Reshaping a minibinder against a bacterial thioesterase-like protein

The starting design is a 75-residue minibinder that rests its first helix and three strands against its target, a bacterial fluoroacetyl-CoA-specific thioesterase-like domain-containing protein. All structures and binding outcomes here come from computation, and none has been measured.

Target sequence: MEKPTEYTLTWEVTDEMTAKRIGSAGSKILSTPNMVALMEGAALELAKAYLDEGMTTVGAEIHCRHLAPTPVGMKVSATARLRSIERRKMWFDLEVFDEKGKCGEGSHLRIMVTPKGIQDKAGQ

Starting binder: NSYEGFSDEEIAEILELIKEIYREIMREEYGEDDVTLEAEVNRVKGGVLFGTVRATTKEGKEYFFYFATDFEPLN

Computed backbone of the complex, before any changes:
């Protein structure tokens, strides 16, 4: 009956999710772009509870503060919380935790879209 | 590198859909009617495609978006 207002997505950090330097893998830690991907994935999933059939969401804005390193092999979780919905704009607050504590935070704008409606411009 | 679970053709179709979605967003939310769109997938994980879109107006103003999507083309 009530729609969820938060969702948590959990990854295990892998080598491919780390920043890479020429000739070595710098520090074996989660890169900021992959933290952003985790945050966006959490919001993508939460948004589904608010969509009609045939709709999805796409990202428009994201702010990420990467507060602490997360090493390869450690689990990391992003929790998206729905802040507001205004027409088709959905704002989310994000927190990221690993096994040592909070390691990131931010905010995110997703826009609700209906892909087929956008493509059928010339049809009528 | 490889995008597990998606063929090159599926990726291309999804990117075309993504570009059309952002064309409409540029028009409706940003007032930009005539943009050149470039899109790419940067990684795929858990059935979700993560990537970027760059929109460039004819005046040269640029907009940059991250996207994450789990829809697939219908074929």
């Amino acid at each position: 009956m009530e729609k969820p207002t938060e969702y948590t997505l959990t990854w295990e950090v892998t080598d491919e999710m780390t920043a890479k330097r020429i000739g070595s893998a710098g520090s074996k830690i989660l890169s900021t772009p992959n933290m952003v991907a985790l945050m966006e994935g959490a919001a993508l999933e939460l948004a589904k509870a608010y969509l009609d059939e045939g709709m999805t969401t796409v990202g428009a804005e994201i702010h990420c503060r990467h507060l602490a390193p997360t090493p390869v092999g450690m689990k990391v979780s992003a929790t998206a919380r729905l802040r507001s919905i205004e027409r088709r704009k959905m704002w989310f607050d994000l927190e990221v935790f690993d096994e040592k504590g909070k390691c990131g935070e931010g905010s995110h704008l997703r826009i609700m879209v209906t892909p087929k409606g956008i493509q059928d411009k010339a049809g009528q | 590198n490889s995008y597990e679970g998606f063929s090159d053709e599926e990726i291309a179709e999804i990117l075309e859909l993504i570009k059309e979605i952002y064309r409409e967003i540029m028009r409706e939310e940003y007032g930009e009617d005539d943009v050149t769109l470039e899109a790419e997938v940067n990684r795929v994980k858990g059935g979700v495609l993560f990537g970027t879109v760059r929109a460039t107006t004819k005046e040269g103003k640029e907009y940059f978006f991250y996207f994450a999507t789990d829809f697939e083309p219908l074929n």

The binder's helix covers target residues Val58, Ile111 and Val113, and its glutamates pair with the target's basic stretch from Arg87 to Lys89. The strands lie across the target's Trp11 and the helix bearing Ala37, Glu40 and Leu44. Each mutant is made from the best design so far, the incumbent, and compared with it.

The first mutant changes binder Leu17 to Asp, Tyr22 to Phe and Lys45 to Gln. Leu17 has no steady partner, Tyr22 touches target Val58 and hydrogen-bonds to the Gly59 backbone, and Lys45 lies against target Trp11 and Met17. The resulting complex is predicted to be looser than the starting one. No reliable pose emerges. Phenylalanine lacks tyrosine's hydrogen-bonding hydroxyl, but any of the replacements could contribute.

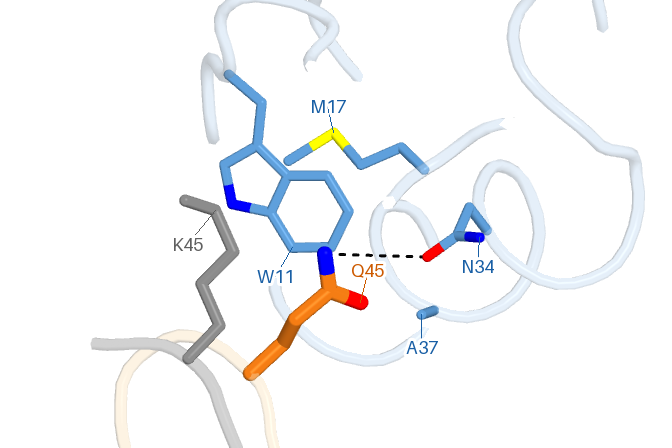
Binder Lys45 to Gln near target Trp11 and Met17, with the old side chain gray, the new one orange and target residues blue. In every panel, a dashed line is a polar contact in that particular model; a bond that most other predictions lack is treated as absent in the text.

Next, Ile18, a binder helix residue without a steady target contact, becomes Tyr. This change decreases predicted affinity. The binder's placement becomes uncertain, and no lost contact explains why; perhaps the larger ring crowds the helix's surroundings.

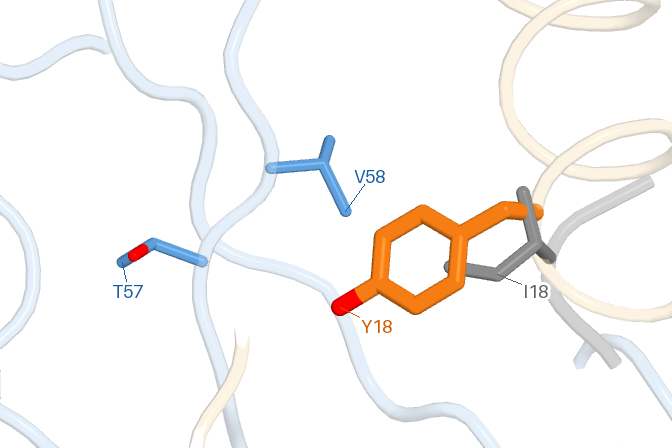
Binder Ile18 to Tyr beside target Thr57 and Val58.

Another mutant pairs Ile25 to Ser with Ala68 to Met. Binder Ile25 leans on target Ile111, while Ala68 sits against target Glu40 and makes backbone hydrogen bonds to Glu40 and Arg110. The computed verdict is a large setback, with no dependable pose. Serine may give up a hydrophobic contact, methionine may crowd the strand, or both.

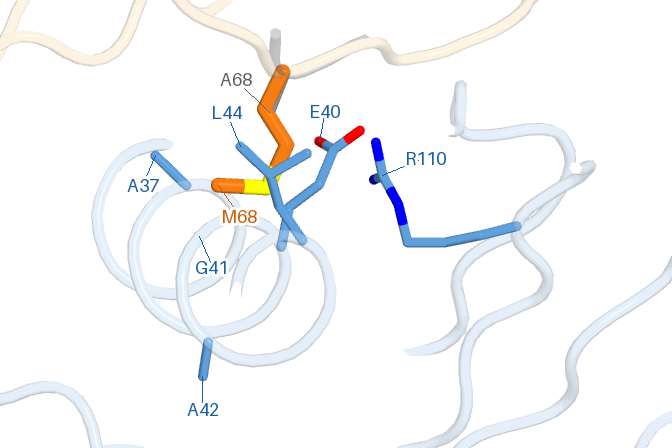
Binder Ala68 to Met, laid onto the earlier pose, near target Glu40, Leu44 and Arg110.

Leu17 to Asp now comes alone, at a binder helix position with no steady target contact. Carrying it, the binder is predicted to bind less well, and it finds no clear placement. The starting contacts offer no explanation, though aspartate is a poor helix former and its charge may be unwelcome here.

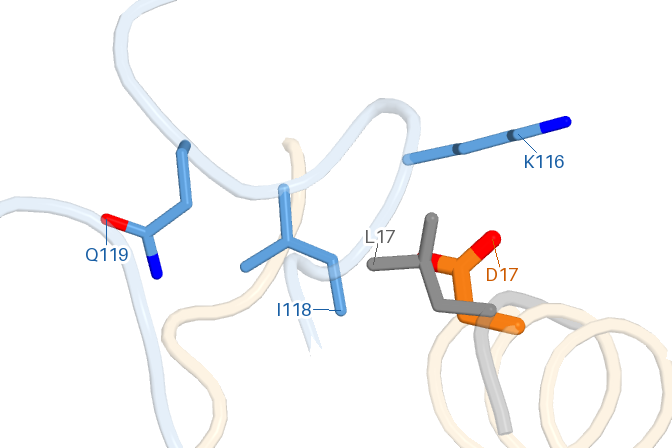
Binder Leu17 to Asp near target Lys116, Ile118 and Gln119.

On the binder's first strand, Arg43, which hydrogen-bonds to target Asn34, becomes Leu. This variant shows greatly improved predicted binding. Leucine settles against target Trp11, suggesting that covering the aromatic ring is worth more than a polar bond that competes with water. The Leu43 mutant becomes the incumbent.

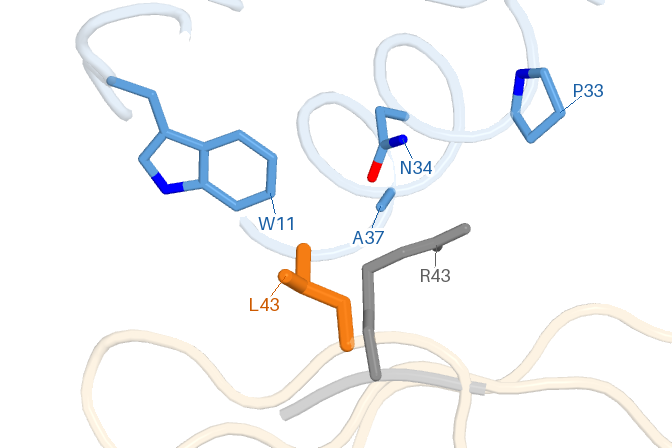
Binder Arg43 to Leu beside target Trp11 and Asn34.

Lys45 to Trp, Tyr66 to Leu and Ala68 to Asn arrive together on the binder's strands. Lys45 touches target Trp11 and Met17, Tyr66 meets Val36 and Ile62, and Ala68 bonds to Glu40 and Arg110. With these replacements, affinity is expected to fall sharply. No trustworthy pose remains. Crowding at position 68 is plausible, but cannot be separated from the other changes.

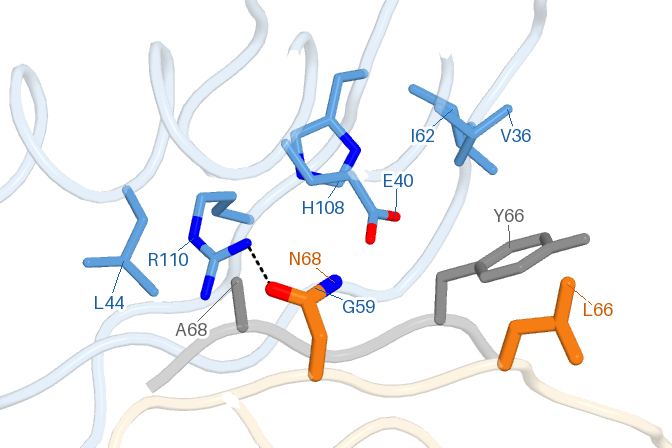
Binder Ala68 to Asn and Tyr66 to Leu near target Val36, Glu40, Ile62 and Arg110.

The next mutant combines Glu28 to Asp with Leu74 to Arg. Binder Glu28 forms a salt bridge with target Arg88, and Leu74, in a loop, has no regular partner. The modelled complex is about as tight as the incumbent's. Aspartate keeps the bridge and Arg74 stays unengaged, which probably explains the tie. Neither replacement is kept.

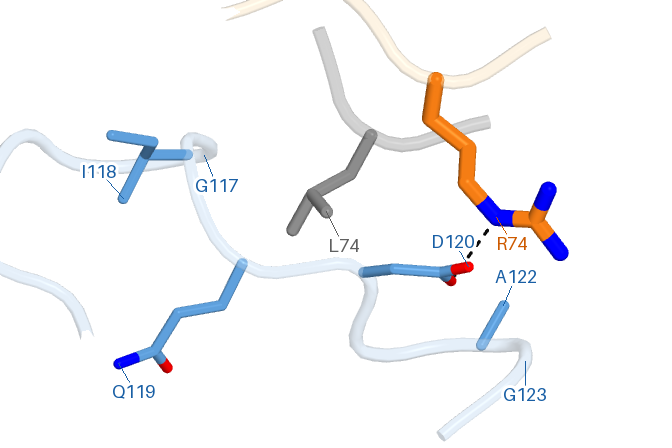
Binder Leu74 to Arg near target Ile118, Gln119 and Asp120.

Binder Leu43, which rests on target Trp11, then becomes Ile, while the unengaged Leu74 becomes Ala. The pair lowers predicted affinity. Ile43 contacts target Asn34 instead of Trp11, and Ala74 only grazes Gly117, Ile118 and Gln119. Isoleucine branches closer to the backbone and may reach the ring less easily, though the alanine could also matter.

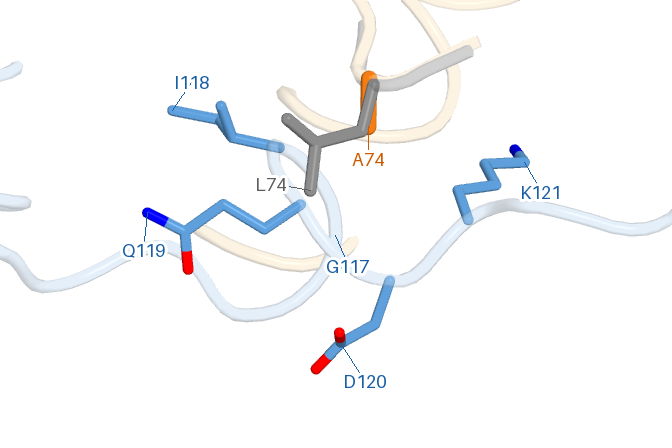
Binder Leu74 to Ala near target Gly117, Ile118 and Gln119.

Lys45 to Arg comes with Tyr66 to Ala. The binder's lysine lies on target Trp11 and Met17, and its tyrosine on Val36 and Ile62. In sum, the prediction is a setback. Arginine retains the lysine's partners, but Ala66 merely brushes target Val36, Glu40 and Gly59, making the missing ring the likelier cause.

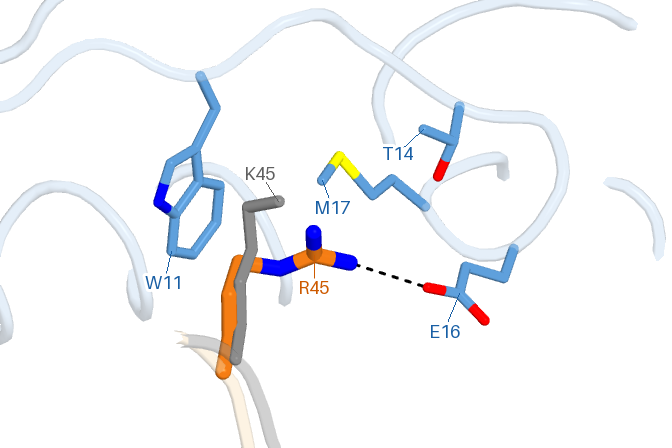
Binder Lys45 to Arg beside target Trp11 and Met17.

In the binder's tail loop, Phe71 becomes Tyr and Pro73 becomes Thr. Phe71 touches target Ile118 in the incumbent, while Pro73 has no steady contact. Carrying both, the binder is improved in predicted binding. Tyr71 has no lasting partner, but Thr73 hydrogen-bonds to target Thr56. Binder Asp70 also settles against target Lys48, while Glu28 loses its bridge to Arg88. The loop may simply sit better, with neither replacement separately credited. This mutant is the new incumbent.

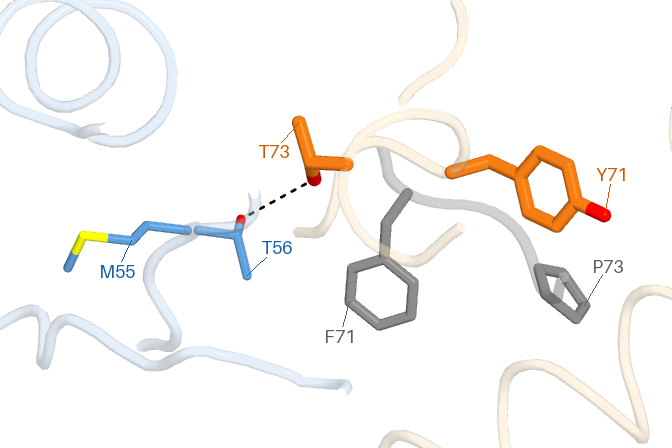
Binder Pro73 to Thr and Phe71 to Tyr near target Met55 and Thr56, with the old binder laid onto the new pose.

The following mutant changes Glu29 to Tyr, Thr69 to Trp and Thr73 back to Pro. Binder Glu29 forms salt bridges with target Arg88 and Lys89 and touches Ile111, Thr69 skims Leu44, and Thr73 bonds to Thr56. With these changes, affinity is expected to rise. Tyr29 lies against target Lys89 and Ile111, and Trp69 spreads over Thr56, Val58 and Pro115, while Pro73 makes no steady contact.

Elsewhere, binder Leu43 gains target Glu16 and Ala68 gains Leu44, while binder Glu24 loses a bridge to Arg88 and Asp70 its close packing with Lys48. The nonpolar surface buried by the rings probably outweighs the lost polar bonds, though no replacement is isolated. All three pass into the new incumbent.

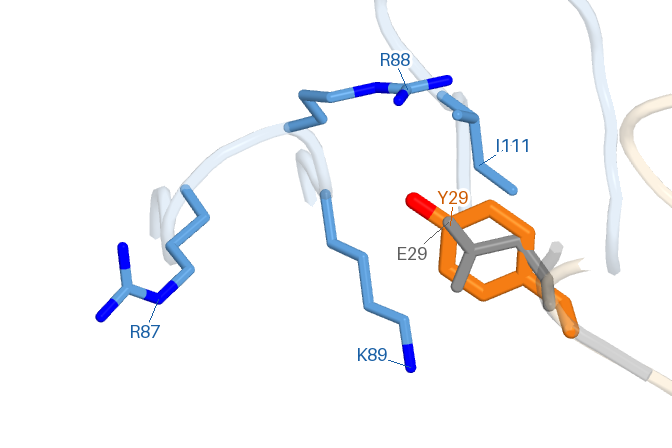
Binder Glu29 to Tyr beside target Arg88, Lys89 and Ile111.

Binder Phe65, which sits on target Ala60, next becomes Leu. The complex is predicted to be essentially no different in tightness. Leucine only just reaches Ala60. Meanwhile binder Tyr22 gains packing on target Gly59, and Tyr29 trades Ile111 for Leu109 and a hydrogen bond to Glu61. These shifts may cancel out, and Phe65 stays.

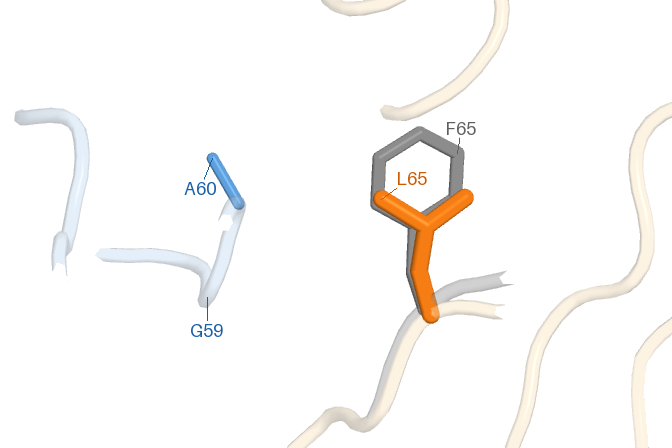
Binder Phe65 to Leu beside target Gly59 and Ala60.

Ala68 to Trp alters the binder residue that nestles against target Glu40 and Leu44 and makes backbone bonds to Glu40 and Arg110. This variant shows greatly reduced predicted binding. Tryptophan keeps those contacts and adds target Leu9, Trp11, Ala37 and Gly41, while binder Tyr30 gains a bond to the Ala60 backbone. However, binder Leu43 loses Trp11, Val48 loses Leu44 and Phe50 loses Gly41. The bulky ring seems to win its contacts by displacing well-fitted neighbours.

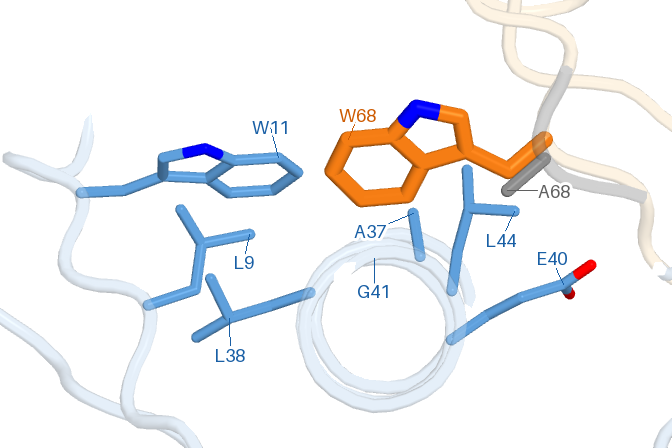
Binder Ala68 to Trp among target Trp11, Ala37, Glu40 and Leu44.

Tyr22 to Ile, Asp70 to Glu and Pro73 to Tyr come as a set. Binder Tyr22 engages target Val58 and Gly59, Asp70 pairs with Lys48 close to the like-charged Glu45, and Pro73 has no steady partner. The predicted result is a large setback. No convincing pose forms. Isoleucine cannot supply a side-chain hydrogen bond to Gly59, which may matter, but so may the loop changes.

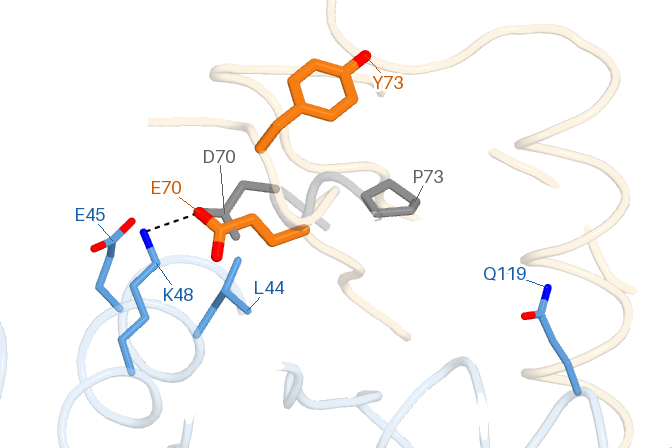
Binder Asp70 to Glu and Pro73 to Tyr near target Glu45, Lys48 and Gln119.

Another mutant joins Ile21 to Tyr with Tyr66 to Met. Binder Ile21 fits against target Val58, Val113 and Ile118, and Tyr66 against Val36 and Ile62. Carrying these, the binder is severely impaired in predicted binding. Tyr21 exchanges Ile118 for Thr114 and Pro115, and Met66 exchanges Ile62 for Pro33. Binder Tyr22 gains packing on Gly59, but Leu17 loses target Gln119 and Trp69 loses Pro115. The new ring may compete with Trp69, and methionine may replace a flat aromatic poorly.

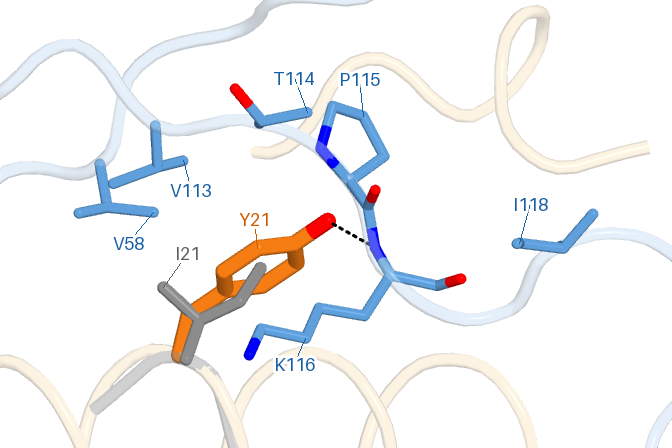
Binder Ile21 to Tyr near target Val58, Val113, Pro115 and Ile118.

Binder Phe67, in glancing contact with target Glu40, becomes Ile. Affinity is expected to stay about the same. Ile67 makes a backbone hydrogen bond to Glu40, while binder Leu43 loses target Glu16 and Ala68 loses Leu44. The trade appears even, and the incumbent stands.

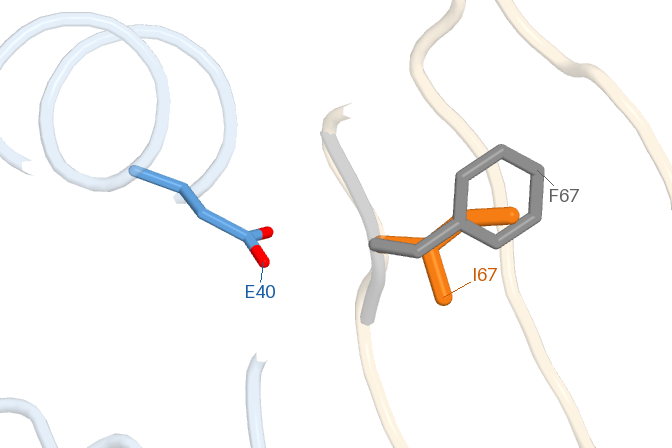
Binder Phe67 to Ile beside target Glu40.

The best design overall carries Glu29 to Tyr, Arg43 to Leu, Thr69 to Trp and Phe71 to Tyr. It is predicted to bind far better than the start, with a confidently modelled interface.

Final binder: NSYEGFSDEEIAEILELIKEIYREIMREYYGEDDVTLEAEVNLVKGGVLFGTVRATTKEGKEYFFYFAWDYEPLN

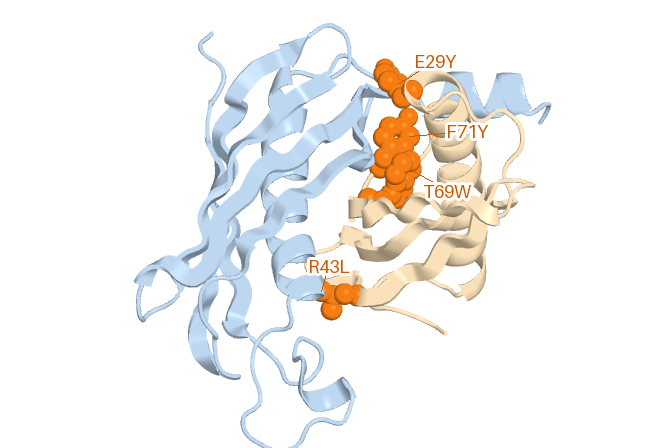
The whole final complex, with the target pale blue, the binder pale orange and side chains that differ from the start as orange spheres.

Against this target, the predictions favor well-fitted nonpolar cover on two patches. Around target Trp11 and the neighbouring helix, they favor leucine at binder position 43, the clearest single gain, alongside Lys45, Val48 and Phe50. Around target Val58, Ile111 and Pro115, they favor the binder's aliphatic Ile21 and Ile25 with aromatic Tyr22, Tyr29 and Trp69, though these were changed only in combinations. The same caveat applies to Tyr66, over target Val36 and Ile62.

Between the patches, the predictions favor a small alanine at binder position 68, whose backbone bonds to target Glu40 and Arg110. At the edges, acidic binder residues 28 and 70 suit target Arg88 and Lys48, while positions 65 and 67 tolerate a smaller hydrophobic residue. The things to avoid are aspartate at binder position 17, tyrosine at 18, and bulk at 68 that adds contacts at its neighbours' expense.